Side-chain choices in a nanobody against a Lactococcus methylase

The nanobody covers a mixed surface on a methylase from Lactococcus, made up of helices, strands and their adjoining loops. Exposed backbone and nonpolar side chains lie here among acidic and basic ones.

The target sequence, which may be a single domain of the enzyme, is: MILVNSAMMQKEIIELLEENGFKHTKKQGLKLFFETPTDDATTDAAMAKQLIKGSSFGAAVFFNVSVV

The starting nanobody (VHH) is: EVQLVESGGGLVQPGRSLTLSCAASGFTVSKSVLGWYRQAPGKQRELVALIARLFIDYADSVKGRFTISRDNAKNSIYLQMNSLRPEDTALYYCAKIDWVPRGGRRRRYKYWGQGTQVTVSS

Backbone model:
């Protein structure tokens, strides 16, 4: 499971990650929780970070990604 | 009905190349998360390469030697295997990775093909 902290673009982050094999499970304020496409959550967290950074909105978003 | 049919396996010498193919039906590969897995005798099935809509990932043991790709017109994925080693010997499977609801949680589910054997020996 991974955690994405972001105050902005939460709907867009959820749509982007779900299109790429992640599954949004819950939201707690600024915290978005996802199940990962593989059992290697560390690698999948790095890919989620790259997906958000590389998106059309990623340059405008302050966020972080961690394994939980 | 989801179907995955692998082909392209064979016996090759170390250092040689093979291309595996996976023809998919019942779903669109461009909108799916797919992977190549392999299983050597006496070992668990392991992920080799994953292709999602916007990213590709590889097991450390094959990085730089194997390349996964997708042909949307043929609804197929491929695995180009270069610089093959004896330890790459395995039954190679194509898989579709999906999420299914189960008891208030979501679980990964894999649809499998029949597999294609790759044997690397001198």
């Amino acid at each position: 499971m991974i955690l994405v902290n972001s105050a902005m673009m939460q709907k867009e982050i959820i749509e982007l990650l779900e299109e790429n094999g992640f599954k949004h499970t819950k939201k707690q304020g600024l915290k978005l929780f996802f199940e990962t496409p593989t059992d290697d959550a560390t690698t999948d967290a790095a890919m989620a970070k790259q997906l958000i950074k590389g998106s059309s909105f990623g340059a405008a978003v302050f966020f972080n990604v961690s394994v939980v | 009905e989801v179907q995955l049919v692998e082909s392209g396996g064979g016996l090759v010498q170390p250092g040689r190349s093979l291309t595996l193919s996976c023809a998919a039906s019942g779903f669109t590969v461009s909108k799916s998360v797919l992977g190549w897995y392999r299983q050597a005798p006496g070992k668990q099935r392991e992920l080799v390469a994953l292709i999602a809509r916007l990213f590709i990932d590889y097991a450390d043991s094959v990085k730089g030697r194997f390349t996964i790709s997708r042909d949307n017109a043929k609804n197929s994925i491929y695995l180009q295997m270069n610089s093959l080693r004896p330890e790459d010997t395995a039954l190679y499977y194509c898989a579709k990775i999906d999420w299914v609801p189960r008891g208030g949680r979501r679980r990964r589910y894999k649809y499998w093909g029949q597999g294609t054997q790759v044997t690397v020996s001198s």

Residues are numbered sequentially along each chain, not by an antibody scheme. Every structure and every effect on binding is a computational prediction, not a measurement. Each candidate is made from the best design so far, the incumbent, and is compared with it.

In the starting model, the binder's CDR2 loop lies against target residues Glu19, Asn20, Met47 and Leu51, all in helices. CDR3 reaches the target's Gly21, Lys23 and the stretch from Glu35 to Asp39, while framework Leu47 rests on target Thr38.

1. If F55M/R106W is tested, it should come out ahead of the starting design. In CDR2, Met55 keeps the phenylalanine's contacts with target Met47 and Leu51 and makes a backbone hydrogen bond to Asn20, although binder Leu54 loses its packing. In CDR3, Trp106 lies against target Lys23 as the arginine did, but without bringing like charges together. Either mutation could account for the gain, and both pass into the new incumbent.

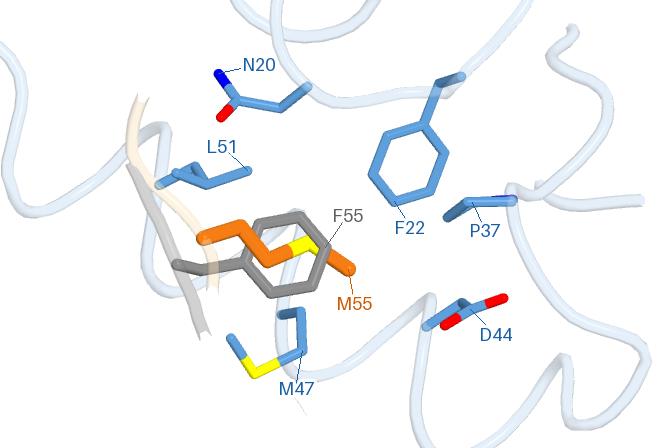
F55M near target Asn20, Met47 and Leu51, with the old side chain gray, the new one orange and target residues blue. Dashes in these pictures mark polar contacts in a single prediction; a bond that most other predictions lack is treated as absent in the text.

2. For W106N/R108Q, the predicted binding verdict is neutral. Binder Asn106 still touches target Lys23. Further along CDR3, Gln108 exchanges the arginine's salt bridge to target Asp39, hydrogen bond to the Thr36 backbone and packing against Pro37 and Thr38 for a hydrogen bond to the Pro37 backbone. The contacts do not explain why this costs so little. The incumbent stays.

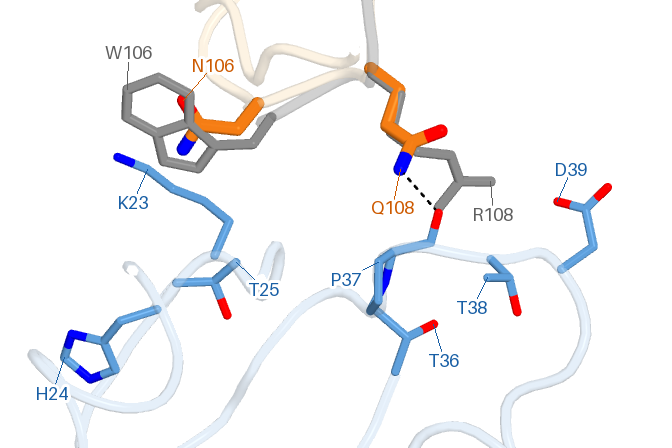
W106N/R108Q beside target Lys23, Pro37, Thr38 and Asp39.

3. R53S is predicted to make binding far weaker. In CDR2, Arg53 lies along target Glu19, forms a salt bridge with it and makes a backbone hydrogen bond to Asn20. With serine, the binder cannot be placed reliably, presumably because a short, neutral side chain supplies neither the reach nor the charge. Arg53 is retained.

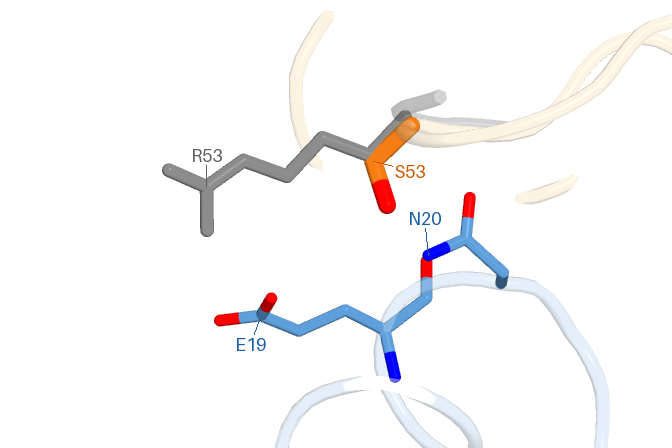
R53S laid onto the incumbent's pose, with target Glu19 and Asn20.

4. With R53K/R108F, the computed affinity goes down. The binder adopts a different pose, in which Lys53 has no lasting partner and the salt bridge to target Glu19 is gone. Binder Phe108 meets target Thr38, Thr43 and Asp44 but cannot pair with Asp39. This candidate alone cannot apportion the loss, and neither mutation is kept.

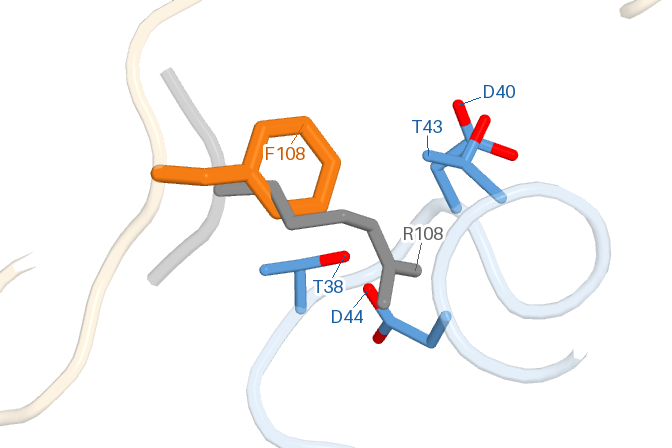
R108F near target Thr38, Thr43 and Asp44, with the old binder laid onto the new pose.

5. If W99Y is tested, it should fall far behind the incumbent. Trp99 in CDR3 donates a hydrogen bond to the backbone of target Gly21 and nestles against Lys23, Glu35 and Thr36. The tyrosine candidate yields no dependable model of the complex and is dropped. Tyrosine is also an aromatic donor, but its ring is smaller and its hydroxyl is probably poorly placed to stand in for the indole NH.

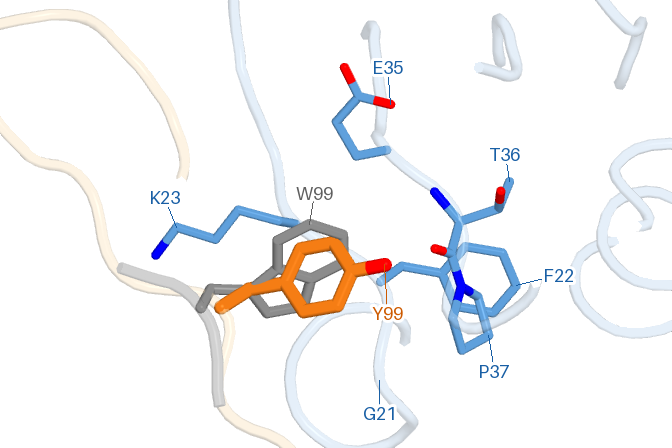
W99Y superimposed on the incumbent's pose, among target Gly21, Lys23, Glu35 and Thr36.

6. For A52Q, the computed verdict is strongly unfavorable. Ala52 in CDR2 sits against target Asn20, and with glutamine no convincing binding arrangement emerges. A likely reading is that the space fits a methyl group and cannot take a long polar side chain. Alanine stays.

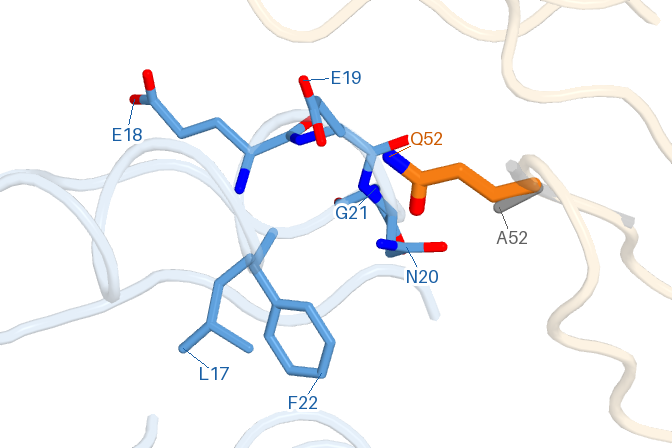
A52Q laid onto the incumbent's pose, beside target residues Leu17 through Phe22.

7. I56V is expected to leave binding essentially unchanged. Ile56 in CDR2 only grazes target Met47, and valine does the same. Both are branched and nonpolar, and the carbon removed appears to do little at the interface. The incumbent keeps Ile56.

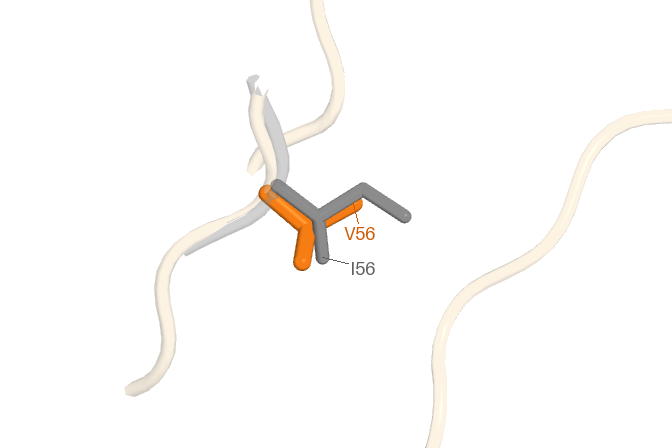
I56V, with no target residue near enough to be drawn.

8. With W99F, predicted affinity falls. Binder Phe99 preserves the packing against target Lys23 and Glu35 but loses Thr36 and has no donor for the Gly21 backbone. The pose shifts, and binder Met55 loses its backbone hydrogen bond to target Asn20. A plain aromatic ring seems to do only part of the indole's work, so Trp99 remains.

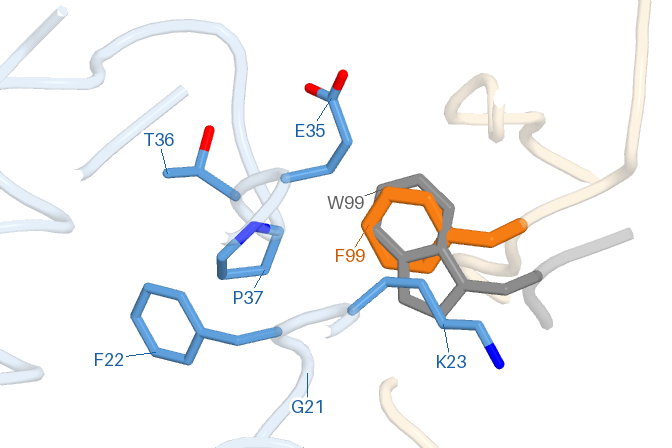
W99F among target Gly21, Lys23, Glu35 and Thr36.

9. If M55H/R108Q is tested, it should finish far behind the incumbent. No reliable pose is found, and the candidate is discarded. Histidine puts a polar ring where binder Met55 meets the nonpolar target residues Met47 and Leu51, while glutamine removes the charge that pairs with target Asp39. Since R108Q is tolerated in candidate 2, suspicion falls on M55H, although it is not isolated here.

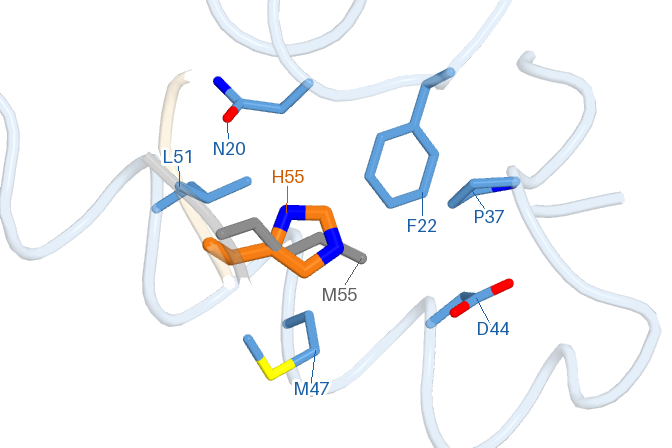
M55H laid onto the incumbent's pose, near target Phe22, Met47 and Leu51.

10. For W99S, the modelled verdict is strongly unfavorable. The binder has no well-defined position on the target. Serine can form hydrogen bonds, but it is probably too short to reach target Gly21 or to cover Lys23, Glu35 and Thr36 as tryptophan does. The incumbent is unchanged.

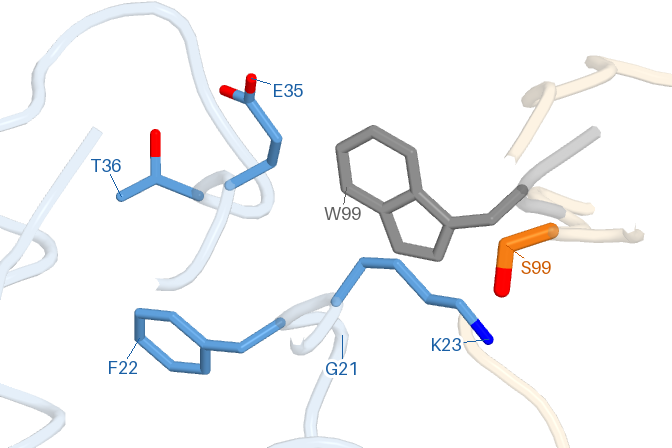
W99S superimposed on the incumbent's pose, with target Gly21, Lys23, Glu35 and Thr36.

11. R53K/W99S is predicted to make binding much weaker. The mutations alter both the CDR2 partner of target Glu19 and the CDR3 partner of target Gly21, and the resulting model is too uncertain to assign contacts. W99S alone suffices for such a loss, so the result says little about lysine. Neither is adopted.

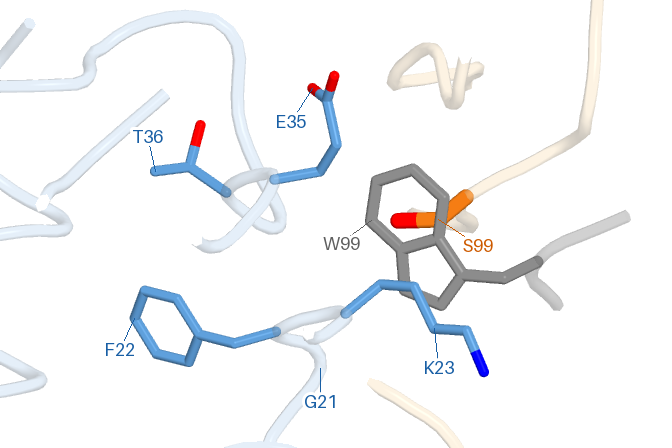
W99S beside target Gly21, Phe22, Lys23, Glu35 and Thr36.

12. With P101L, the computed affinity goes up. Neither proline nor leucine at this CDR3 position makes persistent contact with the target, but binder Trp106 now reaches target Thr25. The effect may be indirect: proline restricts the backbone, and replacing it could let the loop settle more closely. Leu101 joins the incumbent.

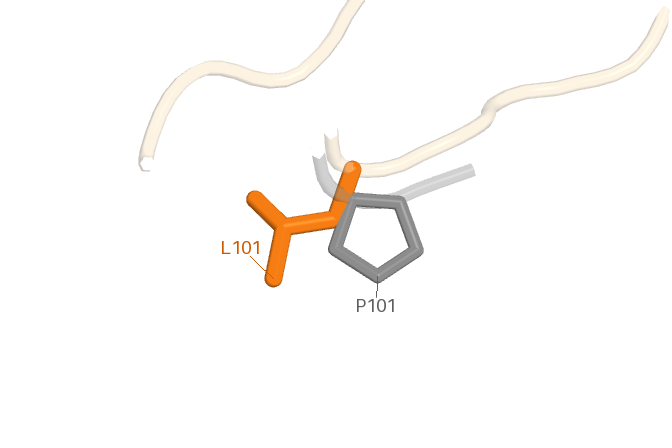
P101L, with no target residue within drawing distance.

13. If R108M is tested, it should trail the incumbent by a wide margin. Binder Arg108 hydrogen-bonds to the backbone of target Thr36 and Thr38, lies along Pro37 to Asp39 and forms a salt bridge with Asp39. Methionine touches only Thr38 and Thr43, in a different pose. Given the tolerance of glutamine in candidate 2, hydrogen bonding to this loop may matter more than charge itself. Arg108 stays.

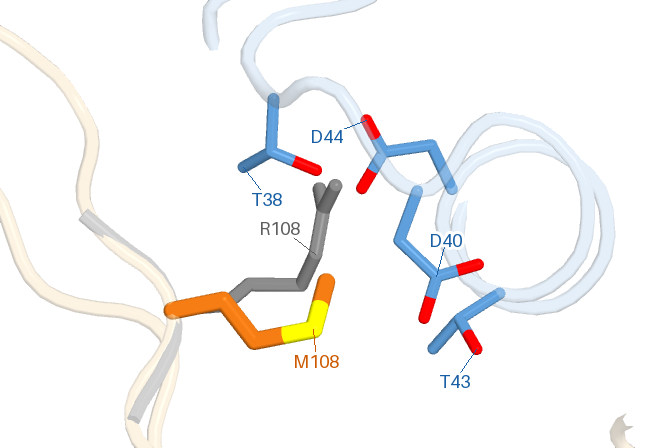
R108M near target Thr38, Thr43 and Asp44, with the old binder laid onto the new pose.

14. For D57I, the predicted verdict is strongly favorable. Position 57 in CDR2 touches target Met47 before and after, but now offers it a hydrocarbon in place of a carboxylate. Binder Met55 also gains contact with target Phe22 and Pro37. Isoleucine plausibly extends a nonpolar cluster and avoids the cost of stripping water from a charge. This candidate becomes the incumbent.

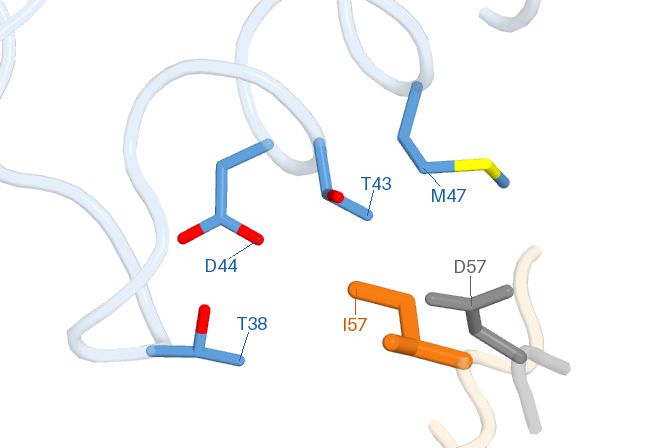
D57I beside target Thr38, Thr43, Asp44 and Met47.

15. M55F is expected to make binding weaker. Restoring the starting phenylalanine keeps contact with target Asn20, Phe22, Met47 and Leu51 but loses Pro37. New packing by binder Leu54 against target Asn20 and Leu51, and by binder Ile57 against target Thr43, does not compensate. Flexible methionine may follow this surface better than a rigid ring, and it is retained.

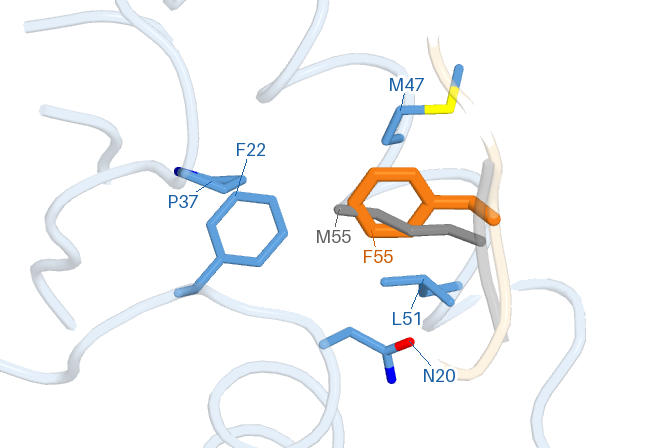
M55F among target Asn20, Phe22, Pro37, Met47 and Leu51.

16. With L54N, predicted affinity is flat. Asn54 in CDR2 keeps the leucine's backbone hydrogen bond to target Asn20 and adds a side-chain hydrogen bond and packing with the same residue. These may merely repay the hydrogen bonds that the amides give up with water. The incumbent keeps Leu54.

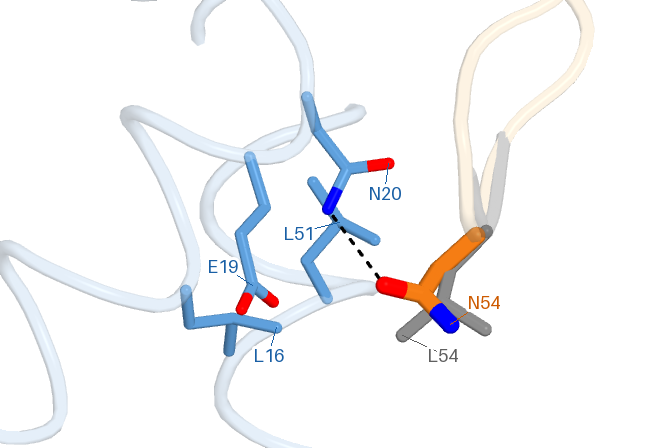
L54N near target Leu16, Glu19, Asn20 and Leu51.

17. If R53K is tested alone, it should come out level with the incumbent. Binder Lys53 reproduces the arginine's packing and salt bridge with target Glu19 and its backbone hydrogen bond to Asn20. Either long cation apparently serves, which points toward R108F as the liability in candidate 4, although the background has since changed. Arg53 stays.

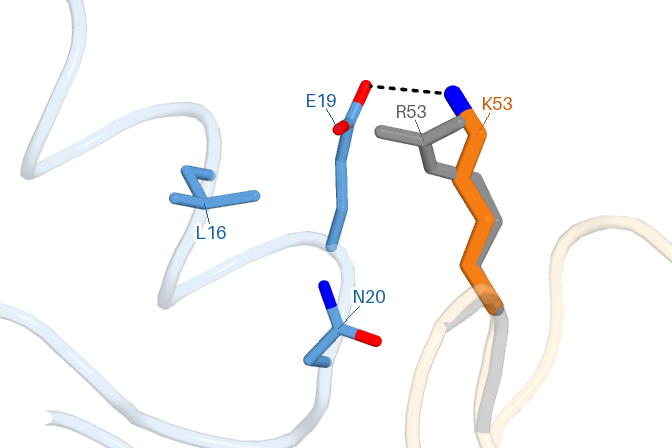
R53K beside target Leu16, Glu19 and Asn20.

18. For W106R, the computed verdict is unfavorable. The starting arginine returns a positive charge to the vicinity of target Lys23 and gives up the contact with Thr25, while binder Met55 loses target Pro37. Because neutral asparagine is tolerated in candidate 2, charge repulsion is a likelier cause than loss of the ring. Trp106 is kept.

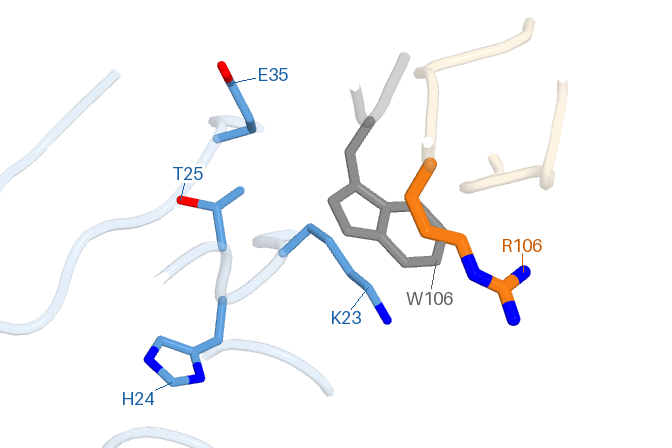
W106R near target Lys23, His24, Thr25 and Glu35.

The best design overall is candidate 14, which carries F55M/D57I/P101L/R106W. It is predicted to bind far better than the start, and its interface is modelled with confidence.

Its sequence is: EVQLVESGGGLVQPGRSLTLSCAASGFTVSKSVLGWYRQAPGKQRELVALIARLMIIYADSVKGRFTISRDNAKNSIYLQMNSLRPEDTALYYCAKIDWVLRGGRWRRYKYWGQGTQVTVSS

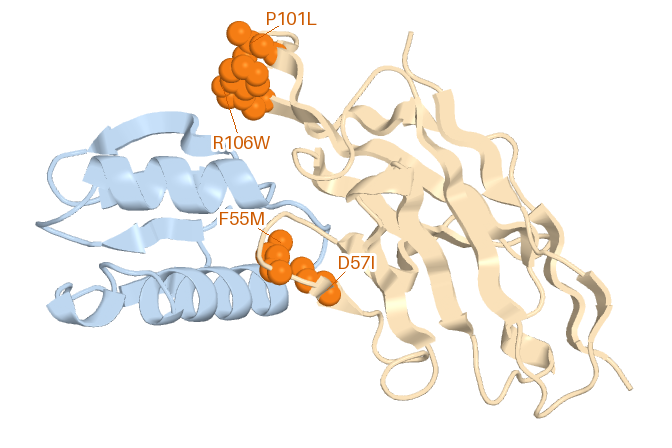
The final complex, with the target pale blue, the binder pale orange and side chains that differ from the start as orange spheres.

In CDR2, the predictions favor a small residue at position 52 against target Asn20 and a long cation, arginine or lysine, at 53 to pair with target Glu19. The target's nonpolar patch around Met47 is best served by flexible methionine at binder position 55 and hydrophobic isoleucine at 57. Binder positions 54 and 56 accept the alternatives tried.

In CDR3, they favor tryptophan at 99, which combines broad packing with a hydrogen bond to the target's Gly21 backbone. Position 108 appears to need a hydrogen-bond donor for the target loop from Thr36 to Asp39, and arginine also supplies a salt bridge. An uncharged residue such as tryptophan suits binder position 106, and leucine is preferred to proline at 101.

The predictions argue against replacing binder Trp99, enlarging Ala52, shortening residue 53 to serine or making residue 108 nonpolar. They also disfavor a carboxylate against target Met47 and a positive charge beside target Lys23.